The target was Down syndrome critical region protein 3.

Target sequence: MHTFSMKTILKTDTSNSCLTLLSFFNVFSSQKGKLTPSPVDFTITPETLQNVKERASLPKFLIRGHLSSTNCVITQPLTGELVVENAEAAVKSIELQLVRVETCGCAEGYARDATEIQNIQIADGDVCRGLPIPIYMVFPRLFTCPTLETTNFKVEFEVNIVVLLHDDHLITENFPLKLCRM

Starting binder sequence: SRQMILKIMMIKESQKIINQLAIQIKQADEDAKSDDEKEKVKKIQKIFKQIKKTFSQIKKNFNNGGSDEEFEKLMSKLIYKQMLAVILLDQ

This is the structural model for those sequences.
């Protein structure tokens, strides 16, 4: 059983209230609410990965997929699909990770806070090659708001596709999102 | 009107955040041991004073029928200062 301290509970409540205020402000300022669909096709191979220490030691794999749009309405799910076309190592899991990034600029520099607000598993164990795996994620309304960018602060979102292989290689592909309220 | 309802909702939520910050700053003040921690609390307390002043200006604008443009400028300033206080308390 996991228990939270009183300080942790108060901090979470204050952060939620700040997100709620930002949502009201965004609607009031009339800057947001306009979405153009932004579909994304992706291909993930050892050659496409960023920040790999030793690329030649990676097992061969080919993962293809798409996201229906990275411009998202908060009340609608993020959708798409993923196919493991080939993989030398067996797949242990595939997860979606939703991250909120808060940036606040001041005269002395930036303060930045990145929070994982949701993690869902879309595959458990070795998946059939060539079989589409649905991507479907409902946004947690308590922890999301419209994407906001002002002169002094930003609230931004990203989703990561995280593939864990049985040989303990972890493959992460990052997709910036724009969230809007309709 | 919808704009009036939004202003009311923003004022209510801002008051809630101020009340929550007051509790957290008091706790941080009581918990501060080192000179560095005490100085950080003083910085946060200064920001909180500015938050309360800006909030007073927002309420005055609302009650006196001030412009939506001025309300927006003050509210943006308040949101910035509140976010800064939250980030500093988290460190």
């Amino acid at each position: 059983m996991h228990t939270f301290s009183m300080k942790t509970i108060l901090k979470t409540d204050t952060s939620n209230s700040c997100l709620t205020l930002l949502s009201f402000f965004n609607v009031f300022s009339s800057q947001k609410g306009k979405l153009t669909p932004s579909p994304v096709d992706f291909t993930i191979t050892p050659e496409t990965l960023q920040n790999v220490k030793e690329r030649a030691s990676l097992p061969k794999f080919l993962i293809r997929g798409h996201l229906s749009s990275t411009n998202c309405v908060i009340t609608q799910p993020l959708t798409g699909e993923l196919v493991v076309e080939n993989a030398e190592a067996a797949v242990k899991s595939i997860e979606l990770q939703l991250v909120r990034v808060e940036t606040c600029g001041c005269a002395e520099g930036y303060a930045r806070d990145a929070t994982e607000i949701q993690n869902i598993q879309i595959a458990d164990g070795d998946v059939c090659r060539g079989l589409p795996i649905p991507i479907y994620m409902v946004f947690p309304r308590l922890f999301t708001c419209p994407t906001l960018e002002t002169t002094n602060f930003k609230v931004e979102f990203e989703v990561n596709i995280v593939v864990l292989l049985h040989d303990d290689h972890l493959i992460t592909e990052n997709f910036p999102l724009k969230l809007c309220r309709m | 009107s919808r704009q009036m309802i939004l202003k009311i909702m923003m004022i209510k939520e801002s008051q809630k955040i101020i009340n929550q910050l007051a509790i957290q700053i008091k706790q941080a003040d009581e918990d501060a041991k080192s000179d560095d921690e005490k100085e950080k609390v003083k910085k946060i307390q200064k920001i909180f004073k500015q938050i309360k002043k800006t909030f007073s200006q927002i309420k005055k604008n609302f009650n006196n029928g001030g412009s939506d443009e001025e309300f927006e400028k003050l509210m943006s300033k308040l949101i910035y200062k509140q976010m800064l206080a939250v980030i500093l308390l988290d460190q």

All structures and outcomes were computed rather than measured, with each effect judged by comparing predicted interfaces.

## Candidate 1: Q24L+V86R

In the starting binder, Q24 on helix 1 lay against target L10 and hydrogen-bonded to its backbone and to target T14. Binder V86, on helix 3, only grazed target T14, S15 and C18. With Q24L+V86R, predicted affinity was higher, and this candidate became the current lead.

L24 rested on target L10 and K11, while R86 contacted target T14 and S15 and formed a salt bridge with E102. A long cationic side chain reaching a carboxylate was a plausible source of the gain, but neither substitution was tested alone.

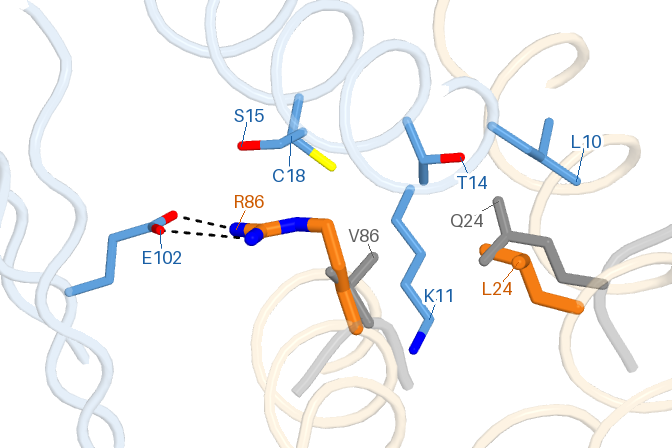
Q24L+V86R near target L10, K11, T14, S15 and E102, with old side chains gray, new ones orange and target residues blue. In every panel, a dashed line is a polar contact in that particular model; the description keeps to bonds found in a majority of the models.

## Candidate 2: Q3T+L21F

On binder helix 1, Q3 touched target F28, and L21 lay just within reach of target T14. Q3T+L21F left predicted affinity essentially unchanged and was not kept.

T3 still met target F28, and F21 settled against target T14. Elsewhere, binder R86 lost contact with that threonine, and binder D90 lost its salt bridge to target K11. Gains and losses may have cancelled.

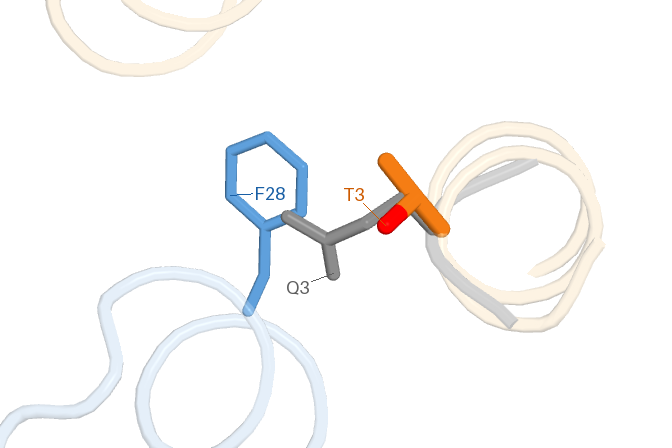
Q3T beside target F28.

## Candidate 3: F71R

Binder F71, on helix 3, sat against the ring of target F28. The F71R candidate was predicted to bind far worse than the current lead and was discarded.

The complex could not be modelled reliably, so no new contacts could be assigned. Arginine probably suited this nonpolar setting poorly, because shielding a charge from water is costly.

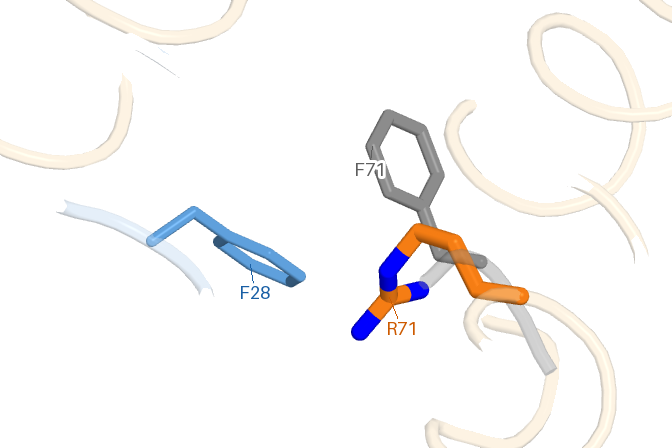
F71R near target F28, with the variant laid onto the current lead's pose.

## Candidate 4: M83V

Farther along helix 3, binder M83 contacted target C104 and F153. M83V was computed to be unfavorable, so methionine stayed.

V83 touched target C104 but no longer reached F153, and a new hydrogen bond from binder R86 to target S15 did not make up the difference. The position seemed to need methionine's length, although valine's weaker preference for helices may also have mattered.

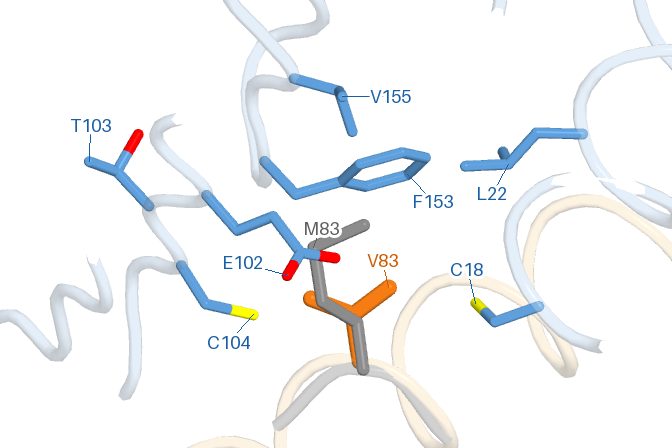
M83V among target C18, L22, E102, C104, F153 and V155.

## Candidate 5: F71S

F71S exchanged the binder ring that rested on target F28 for a small hydroxyl-bearing side chain. Predicted affinity was far lower, and the current lead was retained.

No dependable binding arrangement emerged. Since both a large charged residue and a small polar one fared badly here, the likely common cause was loss of the phenylalanine, which may have supported the binder's own fold as well as the interface.

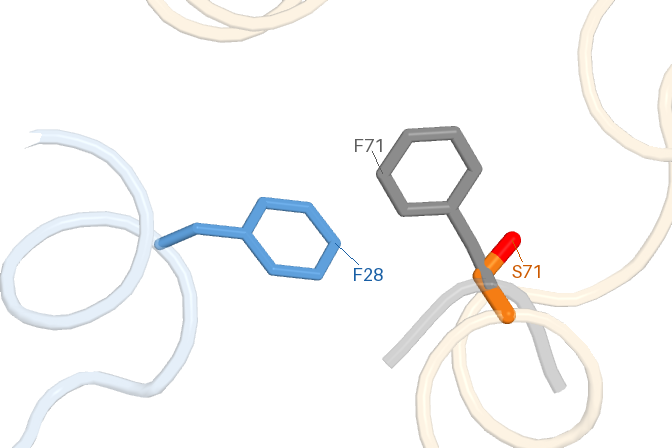
F71S near target F28, with the variant superimposed on the current lead's pose.

## Candidate 6: E72D

Binder E72, on helix 3, lay across target F25, F28 and S29. E72D, which shortened the side chain while preserving its charge, was computed to be neutral and was not adopted.

D72 still touched both target phenylalanines and hydrogen-bonded to S29, while the salt bridge between binder D90 and target K11 disappeared. The full length of glutamate appeared unnecessary.

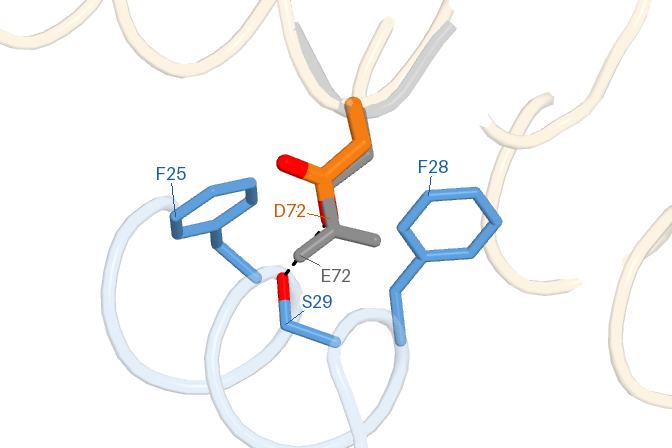
E72D beside target F25, F28 and S29.

## Candidate 7: L84H

L84, on binder helix 3, leaned against target C104. The L84H candidate was predicted to bind about as well as the current lead, which stayed in place.

H84 preserved the contact, although binder R86 drew away from target S15 and binder I87 from target E102. The site apparently accepted a moderately polar ring in place of an aliphatic chain.

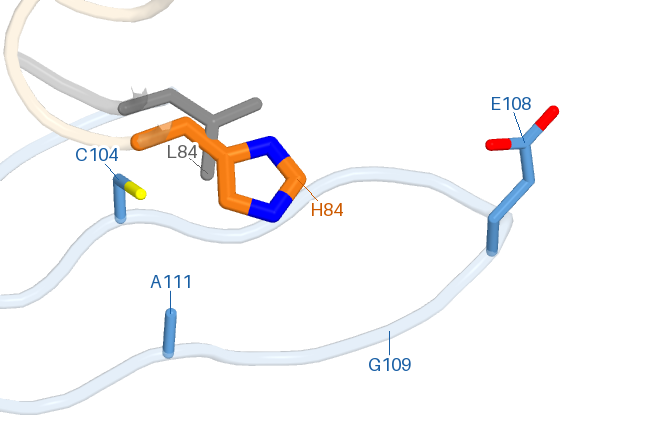
L84H near target C104, E108, G109 and A111.

## Candidate 8: Q50E

Binder Q50, on helix 2, made only glancing contact with target E108. Q50E had no appreciable effect on predicted affinity, and glutamine was kept.

E50 made no persistent contact with the target. Neighboring carboxylates tend to repel, but a side chain at the rim of an interface could presumably turn toward water at little cost.

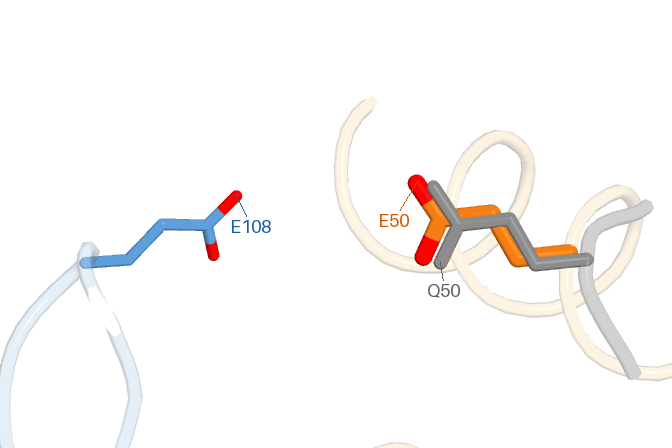
Q50E near target E108.

## Candidate 9: L24E+I79F

Binder L24 touched target L10 and K11, while I79, on helix 3, nestled among target L21, L22, F25 and F153. L24E+I79F gave a far poorer predicted binder and was dropped.

The binder's placement was too uncertain for contacts to be read. A rigid ring may have crowded the hydrophobic pocket, or a carboxylate may have been unwelcome beside target L10. The paired substitutions left these explanations unresolved.

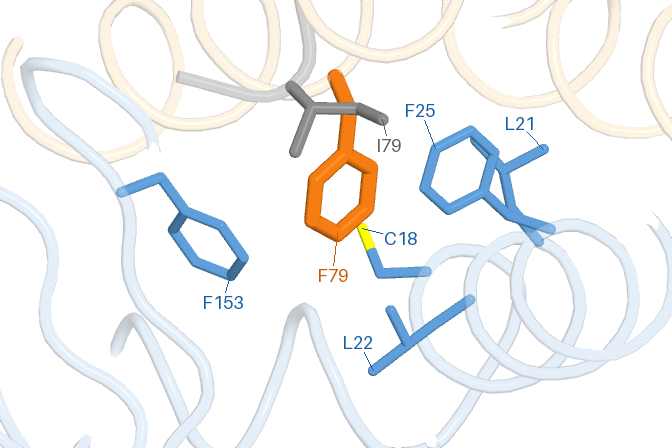
I79F among target C18, L21, L22, F25 and F153.

## Candidate 10: I79Y

I79Y changed only the binder isoleucine enclosed by target L21, L22, F25 and F153. The candidate was predicted to bind worse, so I79 remained.

Y79 lost contact with target F25, kept the others and hydrogen-bonded to target E102. Binder R86 also gained a salt bridge to target D113. These polar additions apparently could not replace the fit of a compact, branched side chain in a nonpolar pocket.

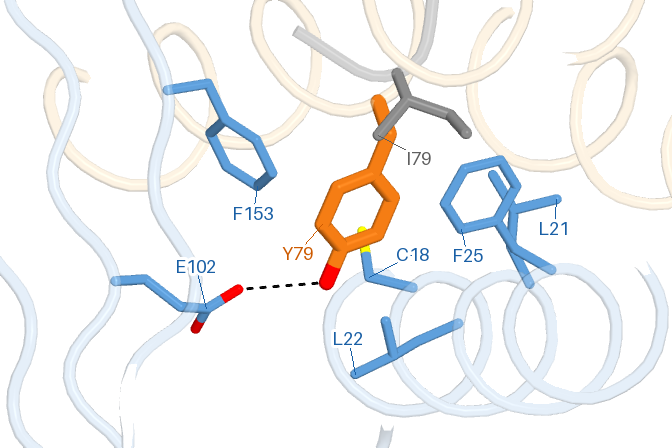
I79Y among target L21, L22, F25, E102 and F153.

## Candidate 11: K7L

Binder K7, on helix 1, ran alongside target F28. K7L was computed to be strongly unfavorable and was not carried forward.

No trustworthy model of the complex resulted, and the original contact did not explain so large an effect, since leucine usually pairs well with phenylalanine. Lysine's charge may have interacted favorably with the ring or helped keep this edge of the helix facing water.

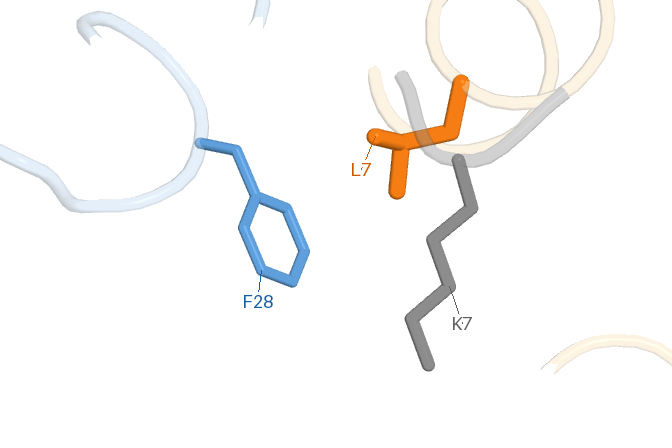
K7L near target F28, with the variant placed in the current lead's pose.

## Candidate 12: I17F+I87W

Binder I17, on helix 1, contacted target S17, C18 and L21, and binder I87, on helix 3, contacted target E102, A111 and D113. Predicted affinity was lower with I17F+I87W, and both isoleucines stayed.

F17 met target T14 and C18 but not L21, and W87 touched only target A111. Binder Y80 also lost target F153, and binder L84 lost target C104. The added bulk probably disturbed neighboring contacts, though neither ring could be blamed individually.

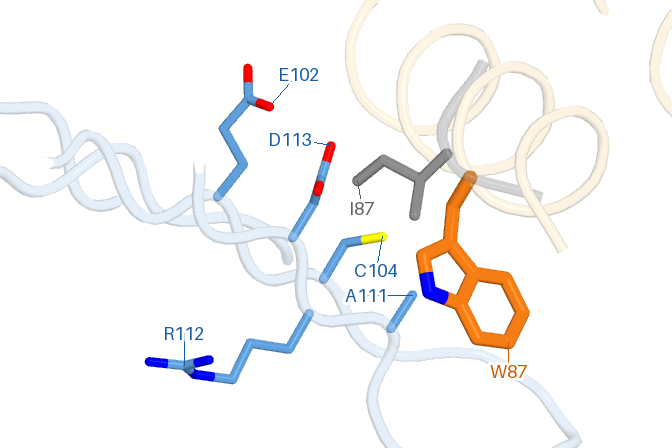
I87W near target E102, C104, A111, R112 and D113.

## Candidate 13: M9K

On helix 1, binder M9 rested against target F24. M9K produced a comparable predicted binder and did not replace the current lead.

K9 maintained the contact, and binder L6 now reached the same ring. The hydrocarbon stem of lysine could plausibly stand in for methionine while its charged tip stayed in water.

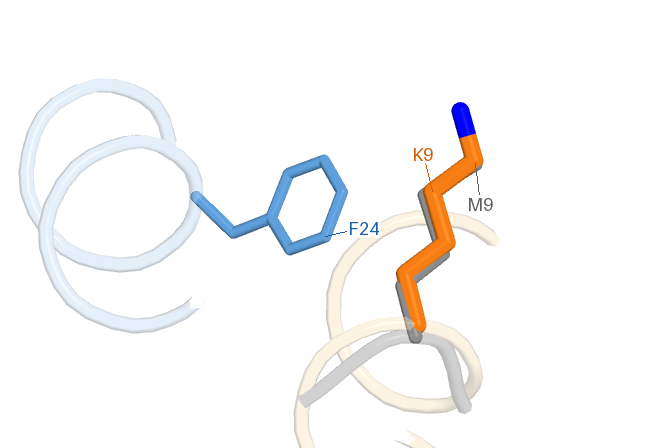
M9K beside target F24.

## Candidate 14: R86P

Binder R86 touched target T14 and S15 and was paired with the charge of target E102. The R86P candidate was predicted to bind much worse, and arginine was retained.

The variant could not be placed on the target with any certainty. Proline cannot form the salt bridge, and it lacks the backbone amide hydrogen that a regular helix needs. The loss could therefore have reflected distortion of helix 3 as much as the missing charge.

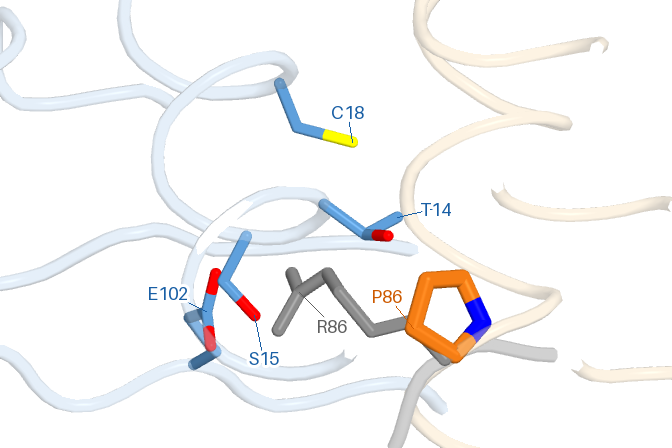
R86P near target T14, S15, C18 and E102.

## Candidate 15: L24S

L24S placed a small polar residue where the binder's leucine had met target L10 and K11. The substitution was computed to be favorable, and the current lead now carried S24 with R86.

S24 had no lasting contact with the target. Binder E13 moved from target S17, giving up a hydrogen bond, to target F24, and binder Q20 lost target L10. These contacts did not clearly explain the gain, though a smaller residue may have let helix 1 settle differently.

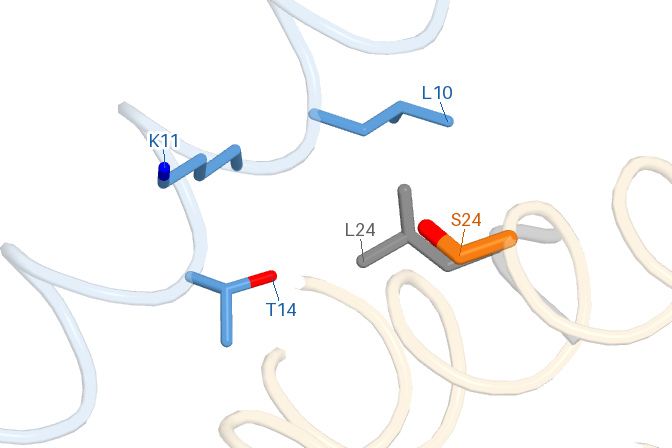
L24S near target L10, K11 and T14.

## Candidate 16: Q20I+E72L

Binder Q20, on helix 1, touched target D13 and hydrogen-bonded to the backbone and side chain of target T14. Binder E72 lay over target F25, F28 and S29. Predicted affinity stayed about level with Q20I+E72L, so neither substitution was kept.

I20 and L72 retained the same neighbors, but the hydrogen bonds to target T14 were gone. Either both positions were tolerant, or added nonpolar contact offset the lost bonds.

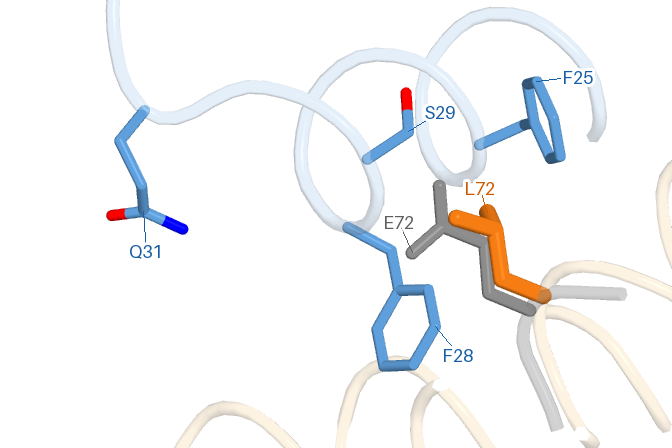
E72L beside target F25, F28, S29 and Q31.

## Candidate 17: K81R+I87L

On binder helix 3, K81 formed a salt bridge with target E108, and I87 contacted target A111 and D113. K81R+I87L yielded a poorer predicted binder and was set aside.

R81 held no stable target contact, and L87 touched target E102 and A111 but not D113. A new salt bridge from binder D31 to target K7 was among several shifts elsewhere. The lost pairing with E108 or the altered branching at position 87 could have been responsible, as even conservative substitutions change geometry.

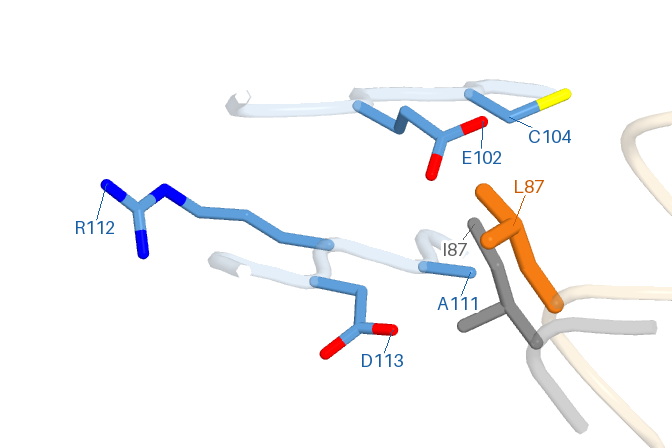
I87L near target E102, C104, A111, R112 and D113.

## Candidate 18: Y80G

Binder Y80, on helix 3, lay against target C104, C106 and N152. Y80G removed the side chain entirely. The candidate was predicted to bind better and became the current lead.

G80 only skimmed target C104, N152 and F153, but contacts appeared elsewhere. Binder L6 reached target F24, binder I47 on helix 2 met target E108, and binder S76 hydrogen-bonded to target T150. Binder D90 also no longer sat near the like charge of target D113. The tyrosine may have propped the surfaces apart, so that removing it outweighed the usual cost of glycine in a helix.

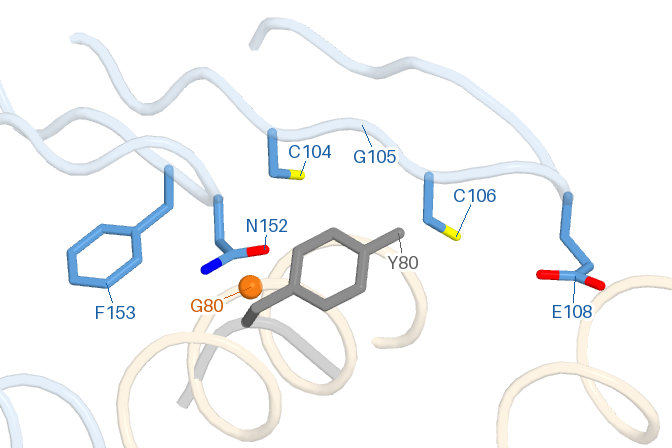
Y80G near target C104, G105, C106, E108, N152 and F153.

## What the predictions favored

Candidate 18 was the best design overall. It differed from the start by Q24S+Y80G+V86R, and its predicted affinity was far higher.

Final binder sequence: SRQMILKIMMIKESQKIINQLAISIKQADEDAKSDDEKEKVKKIQKIFKQIKKTFSQIKKNFNNGGSDEEFEKLMSKLIGKQMLARILLDQ

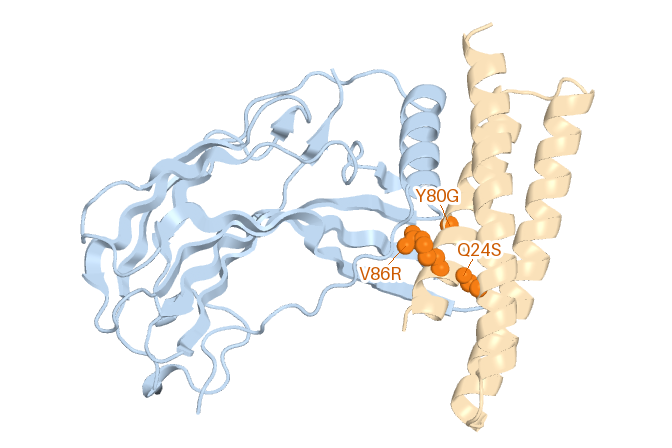
The final complex, with the target pale blue, the binder pale orange and side chains that differ from the start as orange spheres.

The predictions favored a binder that covered the hydrophobic helical face formed by target L21, F24, F25 and F28. Binder L6, M10, I17, F71, M75 and I79 supplied nonpolar contacts there. Single substitutions supported keeping phenylalanine at 71 and lysine at 7 beside target F28, a compact aliphatic residue at 79, and a long nonpolar residue at 83 to reach target C104 and F153.

Around this core, the favored binder had small residues at 24 and 80 and an arginine at 86 paired with target E102. Binder positions 9, 50, 72 and 84 tolerated the alternatives tried, without benefit.

The predictions argued against charged or small polar residues at binder position 71, leucine at 7, tyrosine at 79, valine at 83 and proline at 86. On the weaker evidence of paired substitutions, they also discouraged phenylalanine at 79, glutamate at 24, and replacing I17, K81 or I87. Against this target, side chains sized to the available space appeared to matter more than added bulk or extra hydrogen bonds.